# Editing a minibinder against a 2-oxoglutarate-Fe(II)-dependent oxygenase

The target is a 2-oxoglutarate-Fe(II)-dependent oxygenase superfamily protein from Pseudomonadota.

Target sequence: MLLATAAWPLAFDMYLLRFSVGDEIPPHQDQVNNGEHHRVNIILKHAKEGGLFICHDAIYDSSRIKYFRPDQSVHQVTKIIQGSRYVFSIGWNRKA

Starting binder: MEKFEVRGITILVLDLSEDSVALIVYNPDGDAVFVYFDGDDPVKFSPSISAEAARAELERLLRR

Predicted starting complex, target first:
């Protein structure tokens, strides 16, 4: 669920997202019109069970920070079983 | 306790305690985003403040 947005003059998109029990993002790859799509997800709160971000070819992958190409990489969030997951997400496009 | 820099922005994620986390996203000369969780609830979300104001909020949370 989208809780808030922010935008800067440099065309970043920024979202604060909440995932509740039963929420998931199935494995997928984003479609983009032009250029490269880049995304950094910052995990502010992990779910107690489930809600795992999986992207095998992420550019950077730490406990809290996931940097990846949604346009090139299959990514998912497993179903939330218990608790809530909060993510701050920052995206931008880069011309090819 | 993580710092990440990408495309001229800086991301700081600080574990303030077992249940508390702060996020600051900024560029050195521009706007910042500040998010603070204490437990399960977001306590403060500032989607557009100065980098100076974000640093001041962080200093308040770290000092007592």
């Amino acid at each position: 669920m989208l809780l808030a947005t922010a935008a800067w003059p440099l065309a970043f998109d920024m979202y604060l997202l909440r995932f509740s029990v039963g929420d998931e993002i199935p494995p997928h790859q984003d479609q983009v019109n032009n250029g490269e799509h880049h995304r950094v997800n910052i995990i502010l709160k992990h779910a107690k069970e489930g809600g795992l971000f999986i992207c095998h070819d992420a550019i950077y992958d730490s406990s809290r920070i996931k940097y990846f190409r949604p346009d090139q990489s299959v990514h998912q969030v497993t179903k939330i079983i218990q608790g809530s997951r909060y993510v701050f997400s920052i995206g931008w496009n880069r011309k090819a | 306790m993580e710092k990440f820099e990408v495309r001229g922005i800086t991301i700081l994620v600080l574990d303030l305690s077992e249940d508390s986390v702060a996020l600051i996203v900024y560029n050195p000369d521009g706007d910042a985003v500040f998010v603070y969780f204490d437990g399960d609830d977001p306590v403060k979300f500032s989607p557009s403040i100065s980098a100076e104001a974000a640093r001041a909020e962080l200093e308040r949370l770290l000092r007592r």

All structures and binding effects here are computed predictions, not measurements.

## The first strand and the target's Tyr86 region

Per the model, candidate 1, E2Y/F4V/F45L, probably lowers affinity sharply relative to the reference (the best design so far, initially the starting binder). Binder Phe4 touches target Tyr60, Ile65 and Tyr67, whereas the shorter valine reaches only Ile65. Binder Tyr2 lacks glutamate's hydrogen bond to target Ser62, and binder Leu45 trades target Ala4 and Phe88 for Leu16. Any of these losses could contribute.

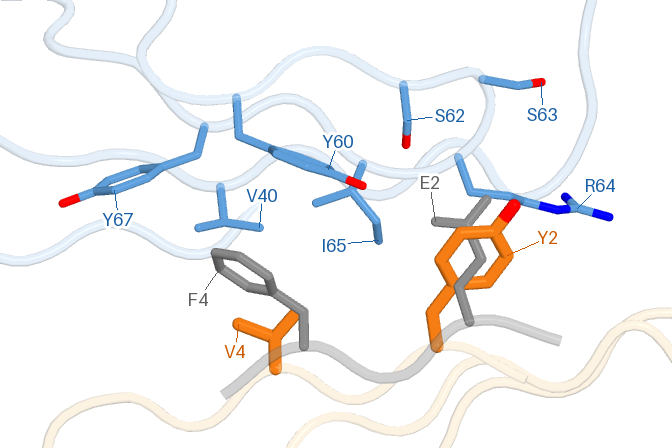
E2Y/F4V near target Tyr60, Ser62, Ile65 and Tyr67, with old side chains gray, new ones orange and target residues blue. The close-ups each come from a single predicted structure, whose polar contacts are dashed; the discussion ignores those that don't recur across predictions.

Once F4Y/R7A/I9P is introduced in candidate 2, the predicted interaction weakens greatly. No reliable binding arrangement emerges, so the new contacts are unknown. In the reference, binder Ile9 lies against target Trp8, Phe12 and Ile90. Proline lacks a backbone amide hydrogen and might distort that strand.

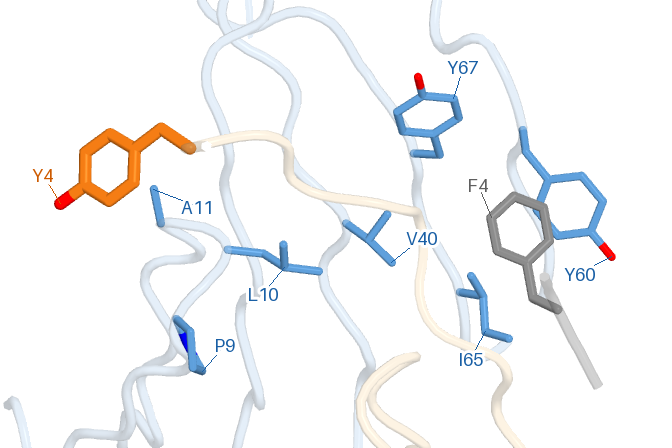
F4Y overlaid on the reference pose, near target Tyr60, Ile65 and Tyr67.

With D31N/V33I/F37L in place, candidate 3 is predicted to engage the target better than the reference, and its edits are carried forward. The longer binder Ile33 adds target Met14 to valine's Trp8 and Phe88 contacts. Binder Leu37 keeps target Leu44, Lys45 and Tyr86, while Asn31 has no stable partner. Nearby, binder Asp40 gains a salt bridge to target Lys45, and binder Val43 meets target Leu16 and Tyr86, suggesting a better-seated loop.

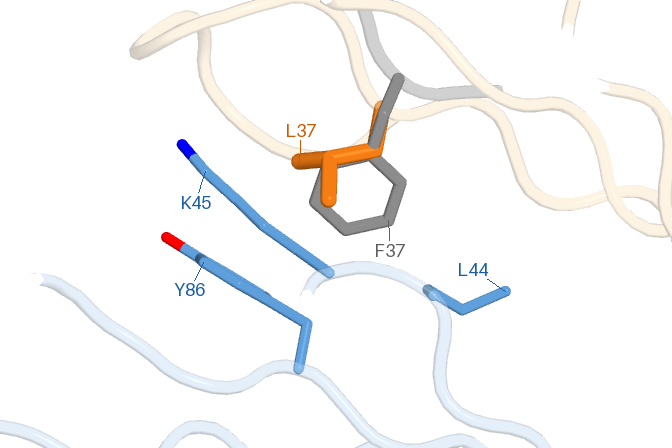
F37L beside target Leu44, Lys45 and Tyr86.

In candidate 4, E2K/R7K/L37R, the modelled interaction is greatly weakened, and the binder cannot be placed reliably. The edits remove binder Glu2, which hydrogen-bonds to target Tyr60 and Ser62, and put a positive charge where binder Leu37 touches target Lys45. Repulsion is plausible but unconfirmed.

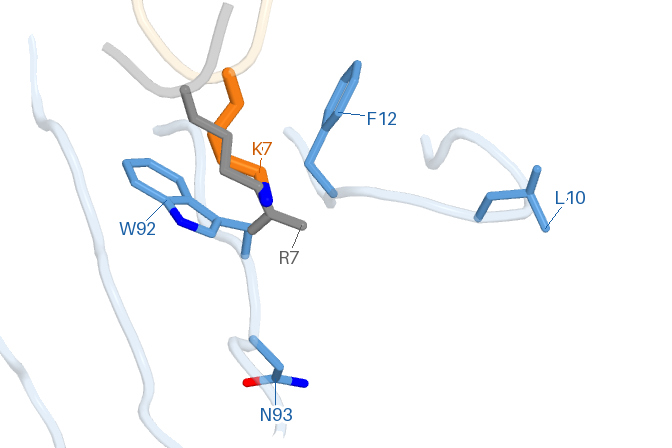
R7K near target Phe12 and Trp92.

According to the model, candidate 5, E2D/I33L/V35F, probably lowers affinity. Binder Asp2 exchanges glutamate's hydrogen bonds for a salt bridge with target Arg64, and binder Leu33 loses target Met14. The bulky binder Phe35 reaches target Leu16 and Leu44 but may displace its neighbour Leu37, which leaves target Leu44 and Lys45.

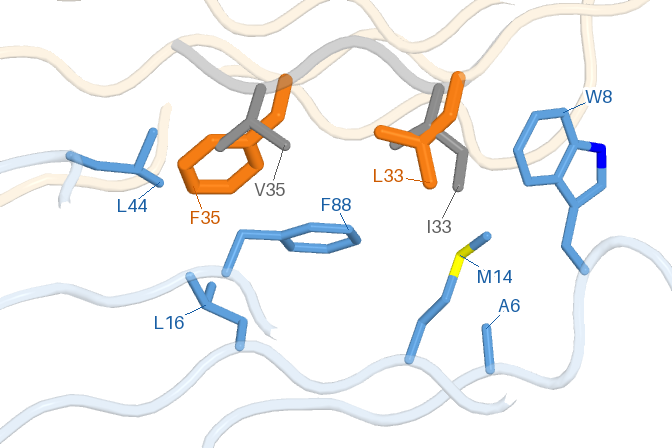
I33L/V35F among target Trp8, Met14, Leu16, Leu44 and Phe88.

## The first hairpin, between target Ile65 and Trp92

Once F4L/D29E is introduced in candidate 6, the predicted interaction strengthens, and this becomes the reference. Binder Leu4 retains target Tyr60, Ile65 and Tyr67 and adds Val40, while binder Glu2 gains hydrogen bonds to the backbone of target Arg64 and Ile65. Binder Glu29, in a loop, makes no lasting contact, so leucine's fit is the likelier cause, although the edits are not tested separately.

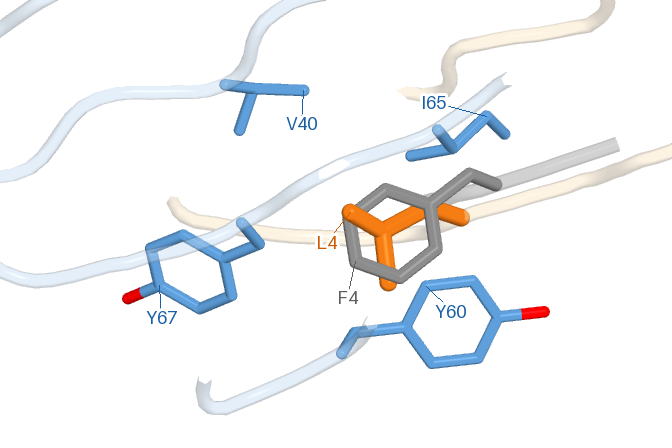
F4L among target Val40, Tyr60, Ile65 and Tyr67.

With R7A/S48G/L62K in place, candidate 7 is expected to bind better than the reference, which it replaces. Binder Ala7 still touches target Phe12 and Trp92 but no longer holds a positive charge near target Arg94, which may relieve repulsion. Binder positions 48 (fifth strand) and 62 (helix) have no steady target partners before or after, though indirect effects remain possible.

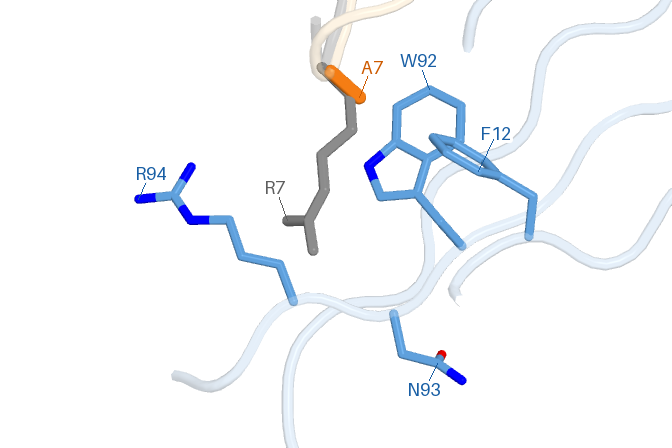
R7A beside target Phe12, Trp92 and Arg94.

In candidate 8, E2Y/V6L/I11M, the computed interaction is much weaker. Binder Tyr2 forfeits the hydrogen bonds to target Ser62 and the adjoining backbone, and binder Met11 loses target Ile90. Binder Leu6 keeps valine's partners, but the neighbouring Leu4 leaves target Tyr60 and Tyr67. The larger side chains may fit this hairpin poorly.

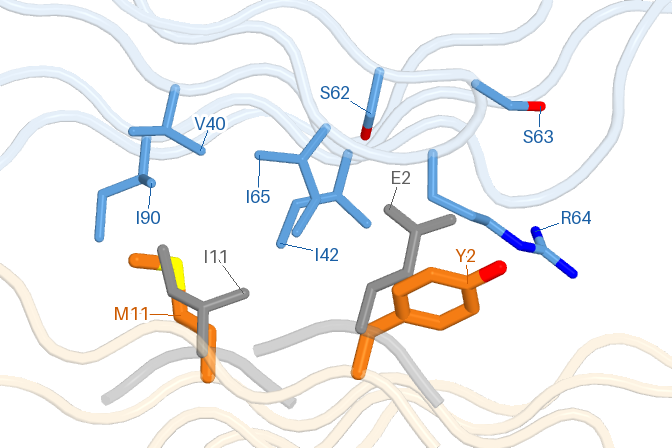
E2Y/I11M near target Ile42, Ser62, Arg64 and Ile90.

Per the model, candidate 9, A7S/Y26M/A32G, probably reduces affinity. Binder Ser7 hydrogen-bonds to target Trp92 but loses Phe12, perhaps a poor exchange on an aromatic surface. Binder positions 26 and 32 only graze target Trp8 in either form, although glycine could destabilize the sheet.

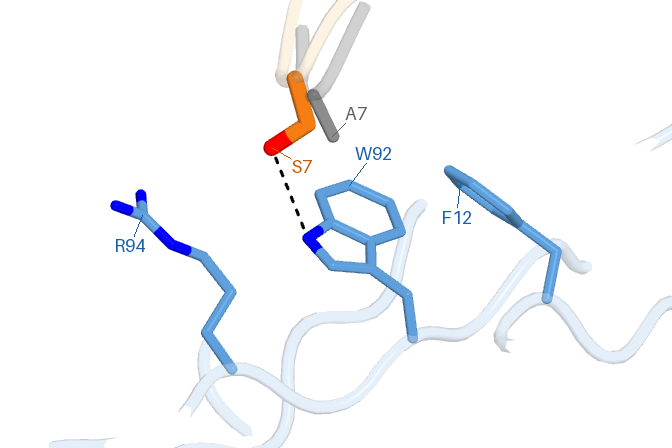
A7S beside target Phe12 and Trp92.

Once E2D/A7Y/V25A is introduced in candidate 10, the predicted interaction weakens. The shorter binder Asp2 hydrogen-bonds to target Tyr60 and Ser62 but loses the backbone bonds. Binder Tyr7 gains target His38 and Arg94 at the expense of Phe12. Binder Ala25 touches target Trp8 instead of Ile90, and binder Ile11 also loses Ile90, possibly leaving that nonpolar residue poorly covered.

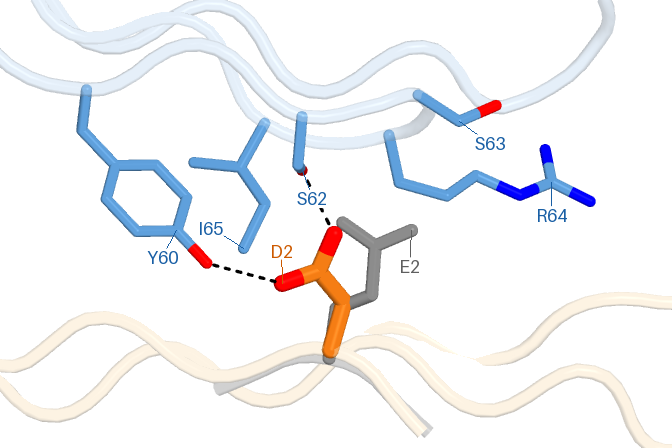
E2D near target Tyr60, Ser62, Arg64 and Ile65.

With L4Y/N27V/P47A in place, candidate 11 is predicted to engage the target less well than the reference. Binder Tyr4 leaves target Val40, Tyr60 and Tyr67 for Arg64, keeping Ile65, which suggests that its hydroxyl-bearing ring does not suit leucine's site. Binder Val27 swaps target Trp8 for Phe12, and binder Ala47 gains target Trp8 and Met14, evidently without compensating.

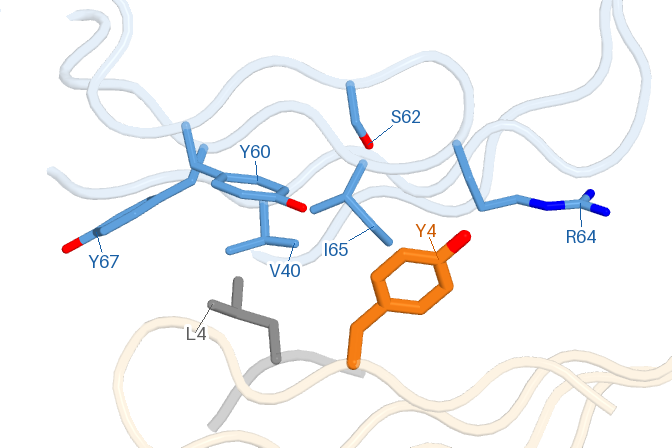
L4Y among target Val40, Tyr60, Arg64, Ile65 and Tyr67.

## The central sheet and its margins

In candidate 12, K3E/L12Q/A51L, the modelled interaction is strengthened, and all three edits are retained. Binder position 3 only brushes target Tyr60 and Ile65, and positions 12 (second strand) and 51 (helix) have no persistent partner before or after. Binder Glu2 gains target Ser63 and binder Ile9 regains target Trp8, but the edited residues' own contacts do not explain the result.

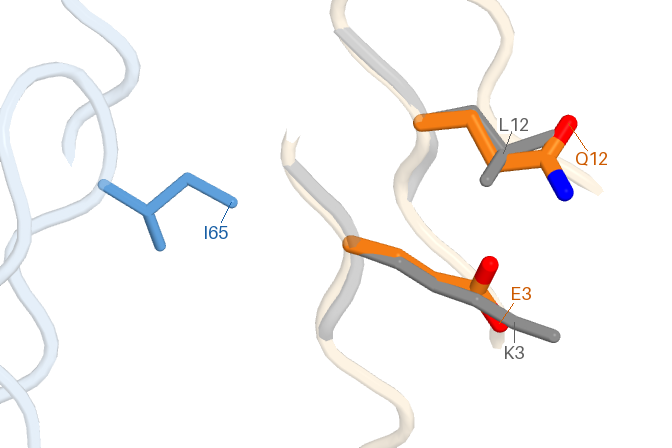
K3E/L12Q with target Ile65.

The model indicates that candidate 13, L23H/V43A/F45L, probably lowers affinity substantially. Binder His23 and Leu45 both lose target Phe88, binder Ala43 loses target Leu16 and scarcely reaches Tyr86, and the binder shifts position. A polar ring and smaller side chains probably cover this hydrophobic face less well.

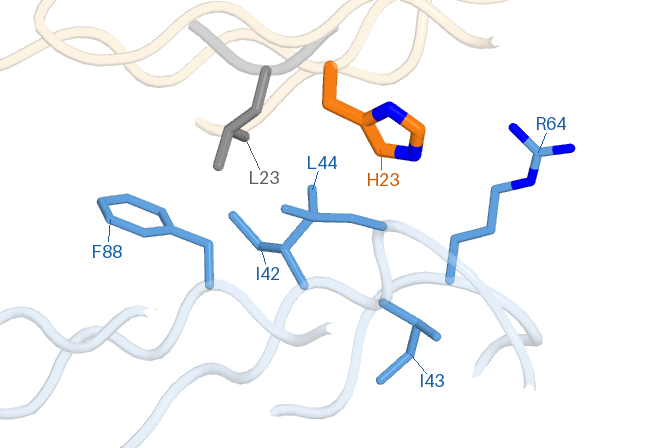
L23H beside target Ile42, Leu44 and Phe88.

Once E3Y/L23F/I33A is introduced in candidate 14, the predicted interaction weakens sharply, leaving no dependable structure of the complex. In the reference, binder Glu3 is peripheral, binder Leu23 sits among target Ile42, Leu44 and Phe88, and binder Ile33 meets target Trp8 and Met14. Phenylalanine might crowd its site while alanine leaves a gap.

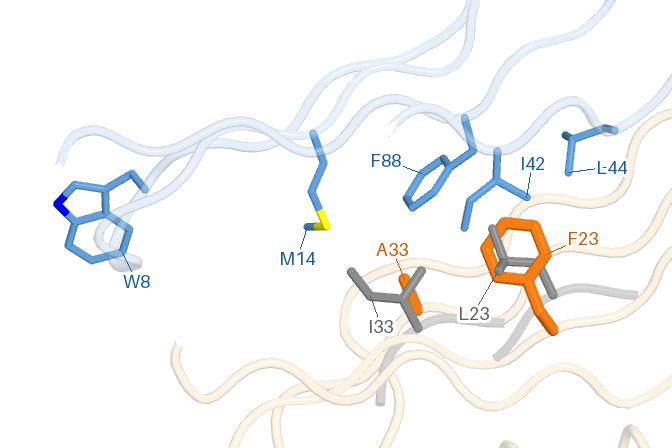
L23F/I33A near target Trp8, Met14, Ile42, Leu44 and Phe88.

With N27V/A32F in place, candidate 15 is expected to bind far less well than the reference. Binder Asn27 rests against target Trp8, whereas valine merely skims target Met14, and binder Phe32 finds no stable partner. Binder Ile9 and Val25 also lose target Trp8, so reduced coverage of that ring may contribute.

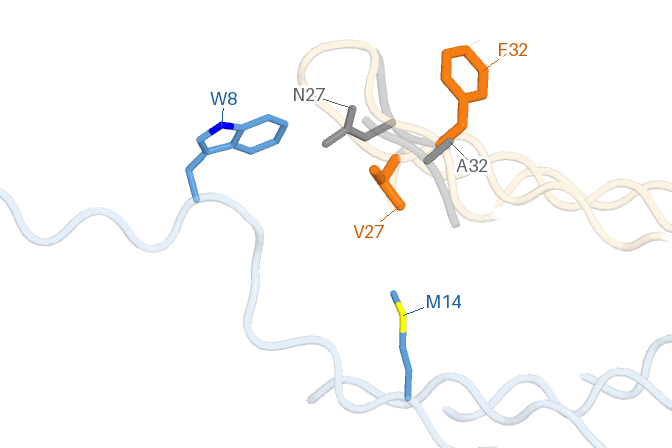
N27V/A32F near target Trp8 and Met14.

In candidate 16, I9S/D15Y/V21T, the computed interaction is greatly weakened. The small, polar binder Ser9 keeps target Phe12 but loses Trp8 and Ile90, and binder Tyr15 touches target Arg64 without aspartate's salt bridge. The binder moves, and a new hydrogen bond from its Thr21 to the backbone of target Leu44 apparently cannot offset these losses.

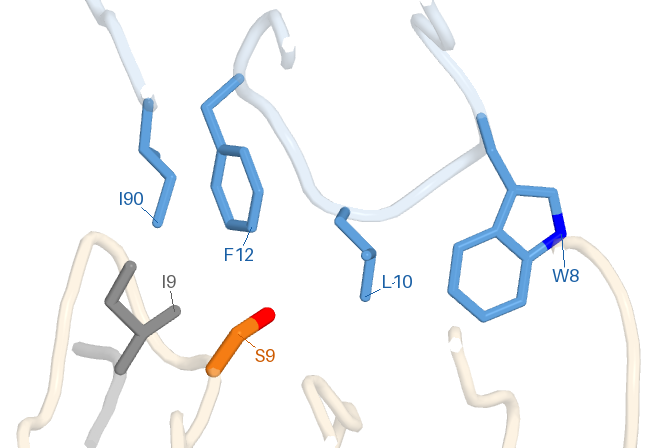
I9S among target Trp8, Phe12 and Ile90.

Per the model, candidate 17, V13I/N31W/V35W, probably lowers affinity markedly. Binder Ile13 keeps valine's partners, Trp31 has less contact with target Trp8 than asparagine does, and binder Trp35 adds target Leu16. Elsewhere, binder Phe45 loses target Phe88 and binder Leu4 loses target Tyr67, suggesting that the added bulk disturbs existing packing.

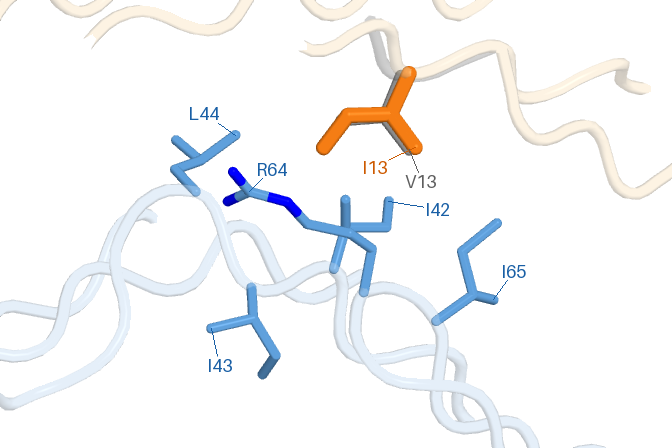
V13I beside target Ile42, Arg64 and Ile65.

Once V21A/A32V/L37V is introduced in candidate 18, the predicted interaction weakens greatly. Binder Val37, possibly too short, loses target Leu44, Lys45 and Tyr86. Binder Ala21 replaces packing against target Leu44 with a hydrogen bond between backbones, and binder Val32 has no consistent contact. The binder repositions, and its Glu2 loses the bond to target Ser62.

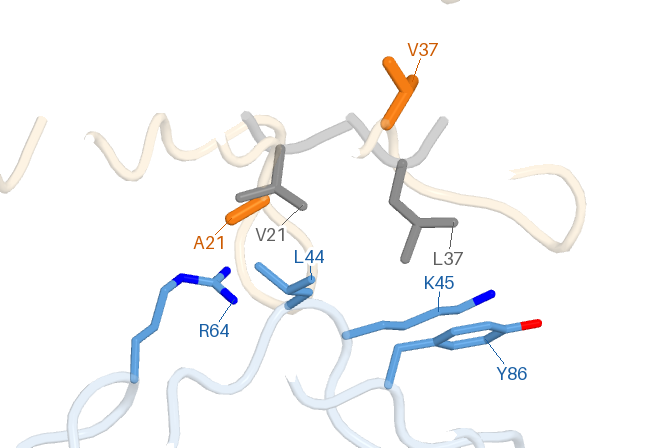
V21A/L37V near target Leu44, Lys45, Arg64 and Tyr86.

## The whole interface

Candidate 12 is the best design overall, with a confidently modelled interface and far better predicted binding than the start. It carries K3E/F4L/R7A/L12Q/D29E/D31N/V33I/F37L/S48G/A51L/L62K.

Final binder: MEELEVAGITIQVLDLSEDSVALIVYNPEGNAIFVYLDGDDPVKFSPGISLEAARAELERLKRR

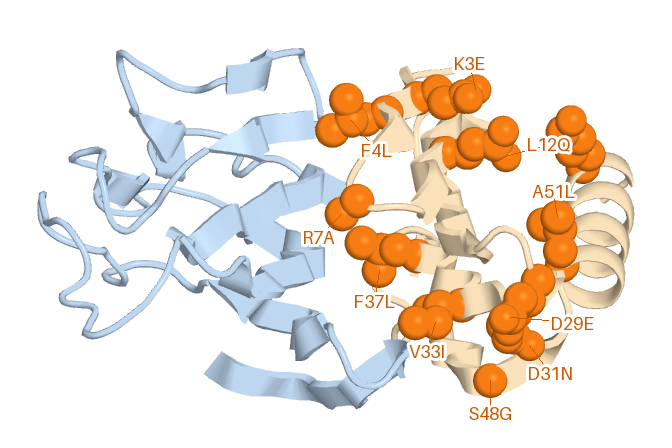
The final complex, with the target pale blue, the binder pale orange and side chains that differ from the start as orange spheres.

Because every candidate combines edits, preferences at single positions are inferences. The predictions favor a binder sheet that covers the target's hydrophobic strands with medium-sized aliphatic side chains. Binder Leu4 and Val6 face the target's Tyr67 region, binder Ile9, Val25 and Ile33 surround target Trp8, and binder Ile11, Val13, Val21, Leu23 and Leu37 span target Ile42 and Leu44. Binder Val35, Val43 and the aromatic Phe45 complete the cover over target Tyr86 and Phe88.

At the rim, the predictions favor acidic binder residues: Glu2 for target Ser62 and the nearby backbone, Asp15 for target Arg64, and Asp40 for target Lys45. A small, uncharged binder Ala7 suits target Phe12 and Trp92, and binder Asn27 suits target Trp8. The predictions disfavor designs that make the hydrophobic positions polar, shorten them until contacts are lost, or crowd them with new aromatic rings, even when a hydrogen bond or another contact is gained.